# Binder substitutions against a flavin reductase domain-containing protein

The target, a flavin reductase domain-containing protein from Actinomycetota, offers a site made of strands and neighbouring loops, rich in proline, glycine and alanine. A binder has to satisfy exposed backbone groups that would otherwise hydrogen-bond to water, while fitting around a few larger aromatic and polar side chains.

Target sequence: MAQSWEGFDGFAGLLDYPMFVVTAQGQDGPAGCLVGFTTQASIDPPRFLVGISKQNHTFAAAESATHLGVHLLARGDLELARWFGGQTGDEVDKFADCRWHPGPTGTPILDASPAWFVGAKLDRFDLGDHVGYLLNPVAGQAPDEPQPWVDLTDVADLKPGHDA

Starting sequence of the 90-residue minibinder: MEQLVDDIVNNSIHAGKRKLENGEPFTFFFNDEDLGKIKVRADLIPLTEDPDDEEYELQASIEVRGKEKDFESSDFEEMKEEIYEWFKEF

Structure prediction before any mutation:
Amino acid sequence: MAQSWEGFDGFAGLLDYPMFVVTAQGQDGPAGCLVGFTTQASIDPPRFLVGISKQNHTFAAAESATHLGVHLLARGDLELARWFGGQTGDEVDKFADCRWHPGPTGTPILDASPAWFVGAKLDRFDLGDHVGYLLNPVAGQAPDEPQPWVDLTDVADLKPGHDA
Amino acid sequence: MEQLVDDIVNNSIHAGKRKLENGEPFTFFFNDEDLGKIKVRADLIPLTEDPDDEEYELQASIEVRGKEKDFESSDFEEMKEEIYEWFKEF
């Protein structure tokens, strides 16, 4: 296997992007985590790609679930983003201390998020230390007016990338 | 279709409560394999002046295949039945 360019961390450090909370209904209840490795992957049909760390507690729920919830968080709700990015579900039940409800398909939806969609999993890609899930959006909600969202620089003091 | 109608009404209730709490207007959408794109706007109207009394009328405007219909009821199961019957017309 070829060696990776040693300077790539410098390139990656220049990036900024929106952060999302991804949720899944697992066999033992809801799970969710803060995720940054995402992109819209097609316009027509609409496709969205999310990468979830294999080390994240949400990974097991994401693997077994047929649908994932994908949430933007308003910048005023930065504390909620930090909550989902700062601890594992194995040590803390993140859903006991935040308001949420079963949304479309039974997928957990965070009450605080004004903008979310539920995506059906179409495909799975082993990316290395993350798995990518290609999603078909099947239901969603957006506010009528734009607002500032949580992005990577707002949460950069958390563990680098691998926690997302 | 029964699950789709449940999802529409249940989401309308949750989104309506959020709108009551913070005033933020919203629109939500479903993509159904048979009906296509479904656009929903909703309002939850308190029936009493006591904010701890959770009695509401749900008002929903649903657009399907270019047609729009308004629904209102304080009996949410009745609203599900009305929406379900309307969806059968397509």

Nothing here is measured in the laboratory: all structures and effects on binding are a model's predictions.

In the starting design, the binder's first strand and the loop before it pair with the target backbone between Val138 and Asp144. The binder's first helix lies against target His101, Pro104, Pro114 and Trp116. Each trial makes one substitution in the reference, meaning the best design so far, and is compared with it.

## Trial 1: E24D

Should E24D be made, recognition of the target is predicted to continue essentially unaltered. Binder Glu24, in the loop before the first strand, rests against target Pro143 and hydrogen-bonds to target Gln147. Aspartate keeps the charge but is a methylene shorter and makes no lasting contact, which suggests that these interactions contribute little. The starting design remains the reference.

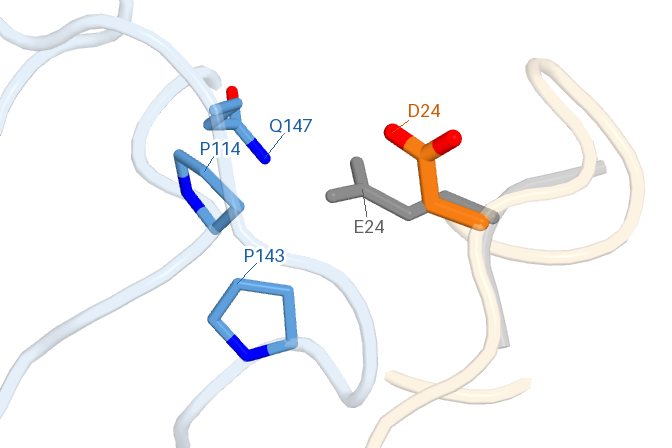
E24D beside target Pro114, Pro143 and Gln147, with the old side chain in gray, the new one in orange and target residues in blue. Dashes in these pictures mark polar contacts in a single prediction; only those that persist from model to model count as bonds in the text.

## Trial 2: H14E

The H14E variant is expected to lose affinity for the target. His14, on the binder's first helix, lies against target His101. The model cannot place the glutamate variant reliably, so its contacts are unknown, although losing a ring-to-ring contact is a plausible cost. His14 stays.

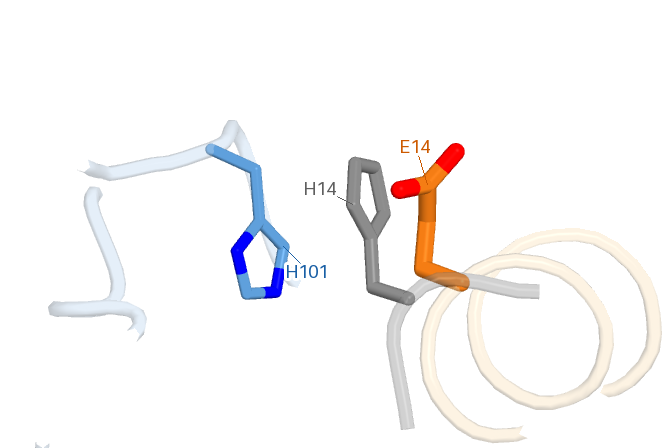
H14E on the binder, shown with target His101.

## Trial 3: H14N

The H14N substitution reduces predicted affinity for the target. Asparagine still touches target His101 and even adds a hydrogen bond to it. Taken with the glutamate result, this suggests that the histidine ring offers a fit that an extra polar contact cannot replace. The reference keeps His14.

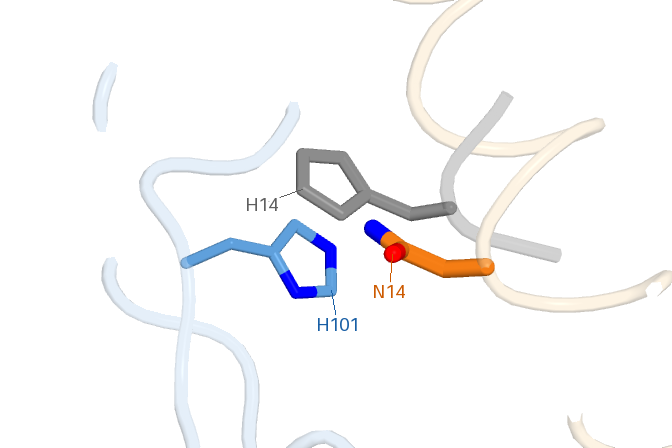
H14N next to target His101.

## Trial 4: N31E

The N31E variant is predicted to leave this binder far less able to bind the target. Asn31, on the binder's first strand, hydrogen-bonds to the backbone of target Pro137, and it both touches target Val138 and pairs with its backbone. No dependable arrangement emerges for glutamate. One possible reason is that a carboxylate, which cannot donate a hydrogen bond and is costly to strip of water, sits badly near backbone carbonyls. Asn31 is retained.

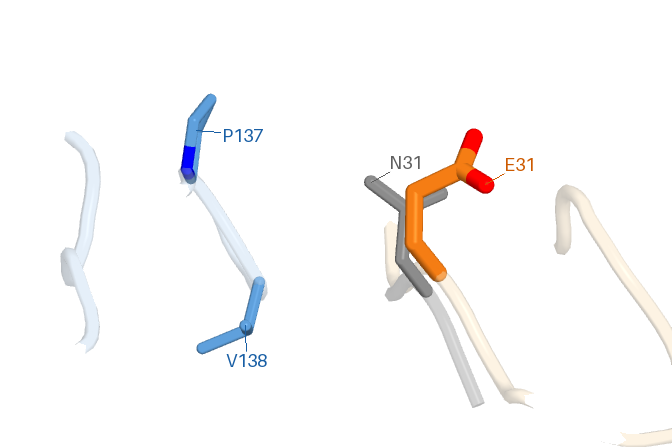
N31E with target Pro137 and Val138.

## Trial 5: N11Q

By the model's reckoning, the N11Q variant is a stronger binder than the reference. Asn11, on the binder's first helix, contacts target Trp116. Glutamine preserves that contact, and its longer side chain also hydrogen-bonds to target His101.

The added reach appears to outweigh losses elsewhere: the hydrogen bonds from binder Glu24 to target Gln147 and from binder Thr27 to target Asp144, and the packing of binder Pro25 against that aspartate. N11Q is carried forward into the reference.

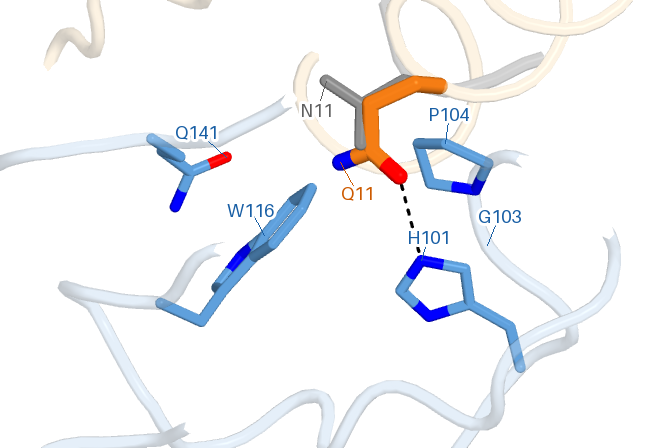
N11Q among target His101, Pro104, Trp116 and Gln141.

## Trial 6: Q11M

Should Q11M be made, recognition of the target is expected to deteriorate. Methionine lies against target Pro104 and Trp116 but gives up the hydrogen bond to target His101, so length without an amide seems insufficient. Elsewhere, binder Thr27 regains its bond to target Asp144, while two contacts present in the reference disappear: a hydrogen bond from binder Asp7 to the backbone of target Thr105, and the packing of binder Phe30 against target Pro104. Gln11 stays.

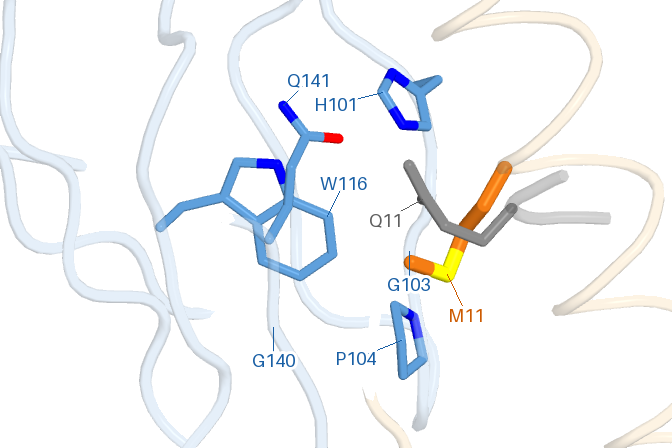
Q11M with target His101, Pro104, Trp116 and nearby residues.

## Trial 7: E21Y

The E21Y variant is predicted to lose affinity for the target. Glu21, on the binder's first helix, forms a salt bridge with target Arg99, whereas the uncharged tyrosine finds no stable partner. Losing the charge pair is the likely cost. New contacts from binder Gln11 to target Gln141, and from binder Pro25 and Thr27 to target Asp144, do not compensate. Glu21 is kept.

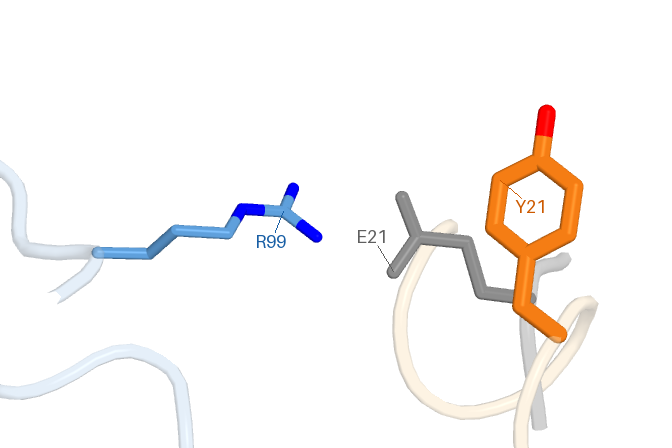
E21Y alongside target Arg99.

## Trial 8: F26V

The F26V substitution enhances computed affinity for the target. Phe26, at the start of the binder's first strand, touches target Pro114, Gln141 and Pro143, and valine keeps only the Gln141 contact. The contacts therefore do not explain the gain. A compact, beta-branched residue favors strand geometry and may help the two backbones pair. Val26 joins Gln11 in the reference.

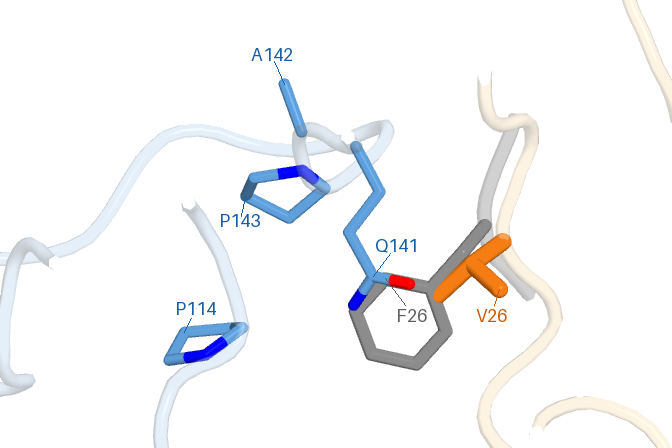
F26V with target Pro114, Gln141, Ala142 and Pro143.

## Trial 9: F28Y

In the model, F28Y leaves this binder less able to bind the target. Both rings, in the middle of the binder's first strand, rest against target Gln141, but the variant loses the bond from binder Asp7 to the backbone of target Thr105. The added hydroxyl gains no hydrogen bond to the target, so it may bring unwelcome bulk and polarity into a confined space. The reference is unchanged.

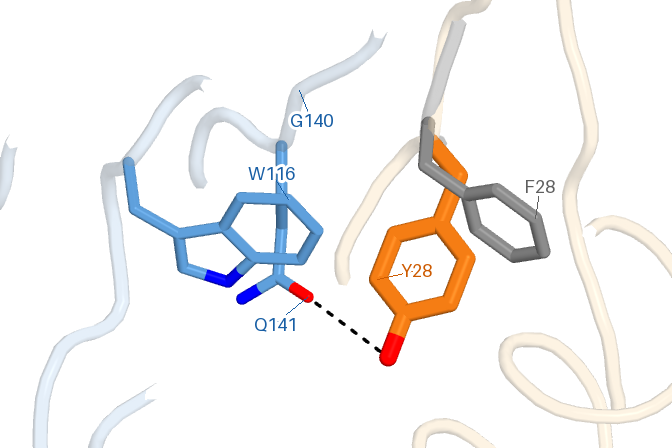
F28Y near target Trp116, Gly140 and Gln141.

## Trial 10: Q11I

By the model's reckoning, the Q11I variant is a far weaker binder than the reference. Like methionine, isoleucine contacts target Pro104 and Trp116 without bonding to target His101. Binder Asp7 and Phe30 again lose their respective contacts with target Thr105 and Pro104. The larger penalty may reflect beta-branching, which suits a helix poorly, on top of the missing amide. Gln11 is retained.

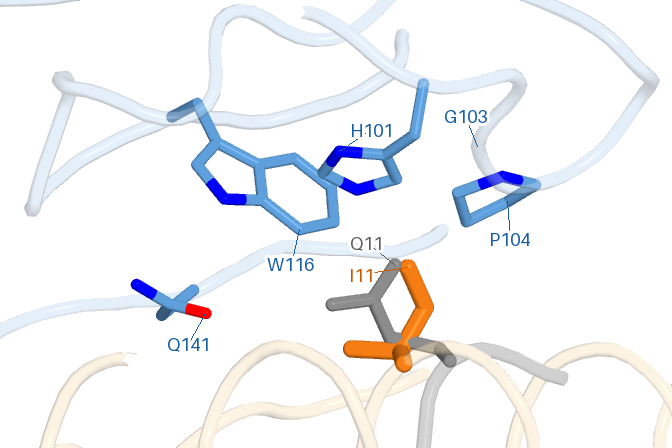
Q11I among target His101, Pro104, Trp116 and Gln141.

## Trial 11: F30K

Should F30K be made, predicted recognition of the target deteriorates sharply. Phe30, on the binder's first strand, covers target Pro104 and Ala139, both nonpolar. The lysine variant's placement is too uncertain to describe, but a flexible, charged side chain is probably a poor replacement for a ring on such a patch. Phe30 stays.

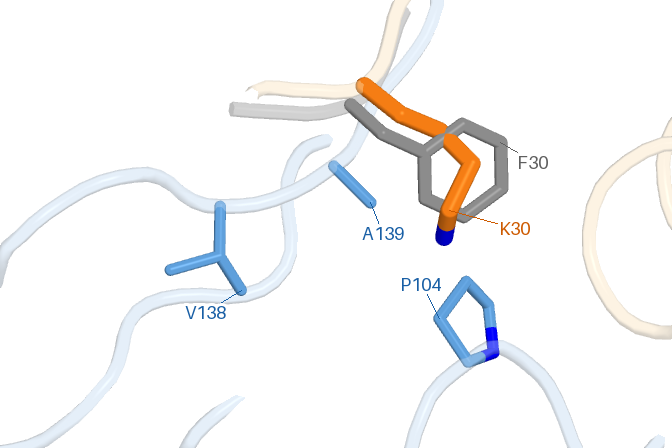
F30K with target Pro104, Val138 and Ala139.

## Trial 12: V26L

The V26L variant is expected to lose affinity for the target. Leucine touches target Gln141 just as valine does, so the contacts leave the difference unexplained. Valine now ranks above both leucine and phenylalanine, consistent with this strand position preferring small size or beta-branching to more hydrophobic surface. The reference keeps Val26.

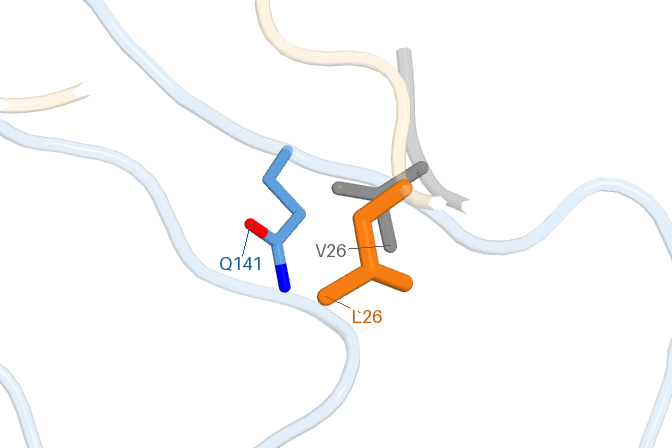
V26L next to target Gln141.

## Trial 13: F30Y

The F30Y substitution is about neutral with respect to predicted affinity. Tyrosine maintains the contacts with target Pro104 and Ala139. Binder Val26 gains a contact with target Pro143, while binder Asp7 and Asn31 lose their hydrogen bonds to the target backbone at Thr105 and Pro137. Set against lysine, this suggests that the ring matters and a hydroxyl is tolerated. The substitution is not carried forward.

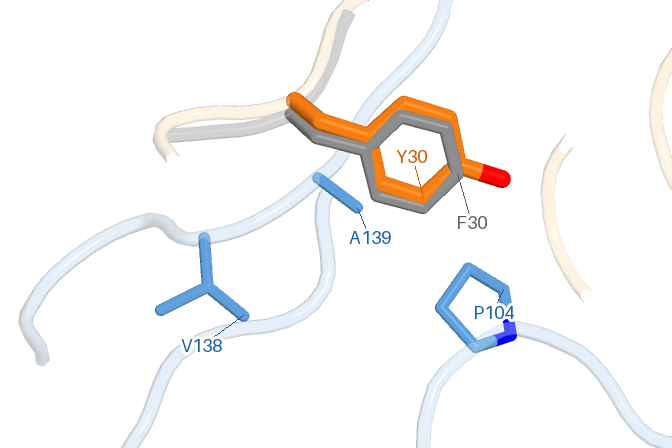
F30Y beside target Pro104, Val138 and Ala139.

## Trial 14: N31V

The N31V variant is predicted to leave this binder about as able to bind the target as before. Valine gives up the hydrogen bond to target Pro137 but keeps both the packing and the backbone pairing with target Val138. The lost bond thus seems dispensable, and glutamate's penalty more likely stems from its charge or length. Asn31 remains in the reference.

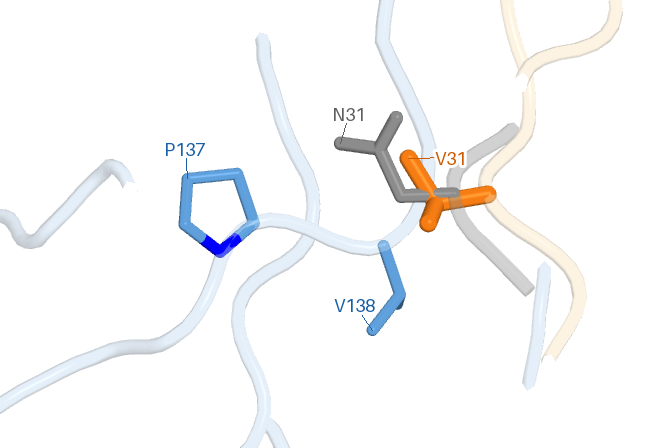
N31V alongside target Pro137 and Val138.

## Trial 15: F28L

By the model's reckoning, the F28L variant is a far stronger binder than the reference. Leucine lies against target Gln141 as phenylalanine does, and the contact changes occur elsewhere. Binder Gln11 now touches target Pro104, binder Val26 reaches target Pro143, and binder Arg18 adds a hydrogen bond to the backbone of target Ser113. Meanwhile, binder Asp7, Glu21 and Phe30 lose their respective interactions with target Thr105, Arg99 and Pro104.

A smaller nonpolar side chain may let helix and strand settle better against the target, which would fit the order of leucine above phenylalanine above tyrosine. F28L is carried forward.

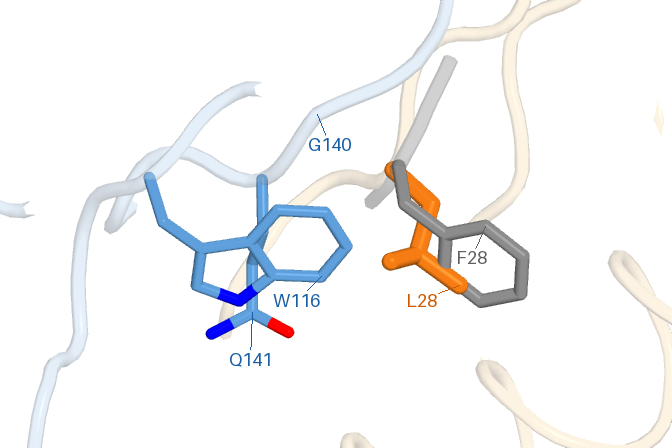
F28L with target Trp116, Gly140 and Gln141.

## Trial 16: R18Y

Should R18Y be made, recognition of the target is expected to stay much the same. Arg18, on the binder's first helix, hydrogen-bonds to the target backbone at Asp111, Ala112 and Ser113 and leans on target Pro114. Tyrosine keeps only the proline contact. However, binder Glu21 recovers its salt bridge with target Arg99 and binder Val26 gains a contact with target Pro114, which may offset the lost bonds. Arg18 is retained.

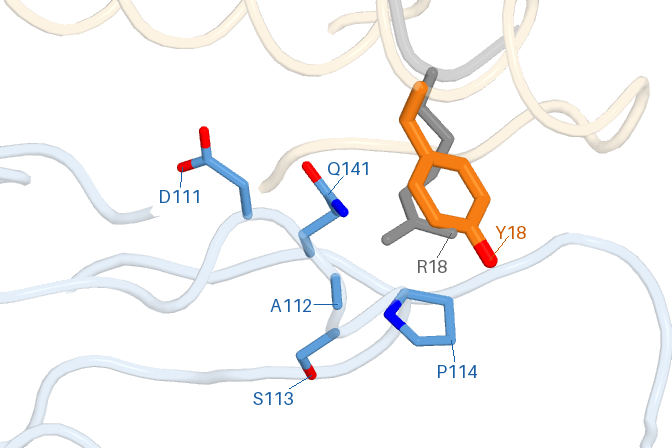
R18Y near target Asp111, Ala112, Ser113, Pro114 and Gln141.

## The design with N11Q, F26V and F28L

The best design of the series carries N11Q, F26V and F28L. It ranks far above the start in predicted binding, and its interface is modelled with confidence.

Final sequence: MEQLVDDIVNQSIHAGKRKLENGEPVTLFFNDEDLGKIKVRADLIPLTEDPDDEEYELQASIEVRGKEKDFESSDFEEMKEEIYEWFKEF

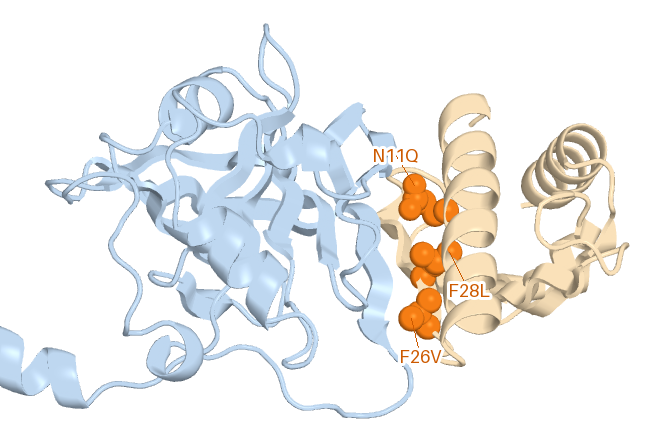
The whole final complex, with the target in pale blue, the binder in pale orange and the side chains that differ from the start as orange spheres.

## What this target wants from a binder

The predictions favor a strand paired with the target backbone and supported by a helix. Binder Pro25, Thr27, Phe29 and Asn31 make backbone hydrogen bonds to target Asp144, Ala142, Gly140 and Val138, respectively. Binder Arg41, on the second strand, adds a salt bridge to target Asp144, though no trial tests its value.

Along the binder's first strand, the model prefers modestly sized nonpolar residues beside target Gln141: valine at 26 and leucine at 28. Position 30 accepts phenylalanine or tyrosine near target Ala139, and position 31 accepts uncharged asparagine or valine.

On the binder's helix, it favors glutamine at 11, spanning target His101 and Trp116, and histidine at 14 against target His101. Glutamate is preferred to tyrosine at 21, although its salt bridge is absent from the final design. Position 18 tolerates tyrosine, and loop position 24 tolerates aspartate.

The substitutions most worth avoiding, by prediction, are lysine at 30, glutamate at 31 and isoleucine at 11. Also disfavored are aromatic rings at 28, leucine or phenylalanine at 26, methionine at 11, and glutamate or asparagine at 14. Across these variants, suitable size and polarity appear to be a better guide than the sheer number of contacts.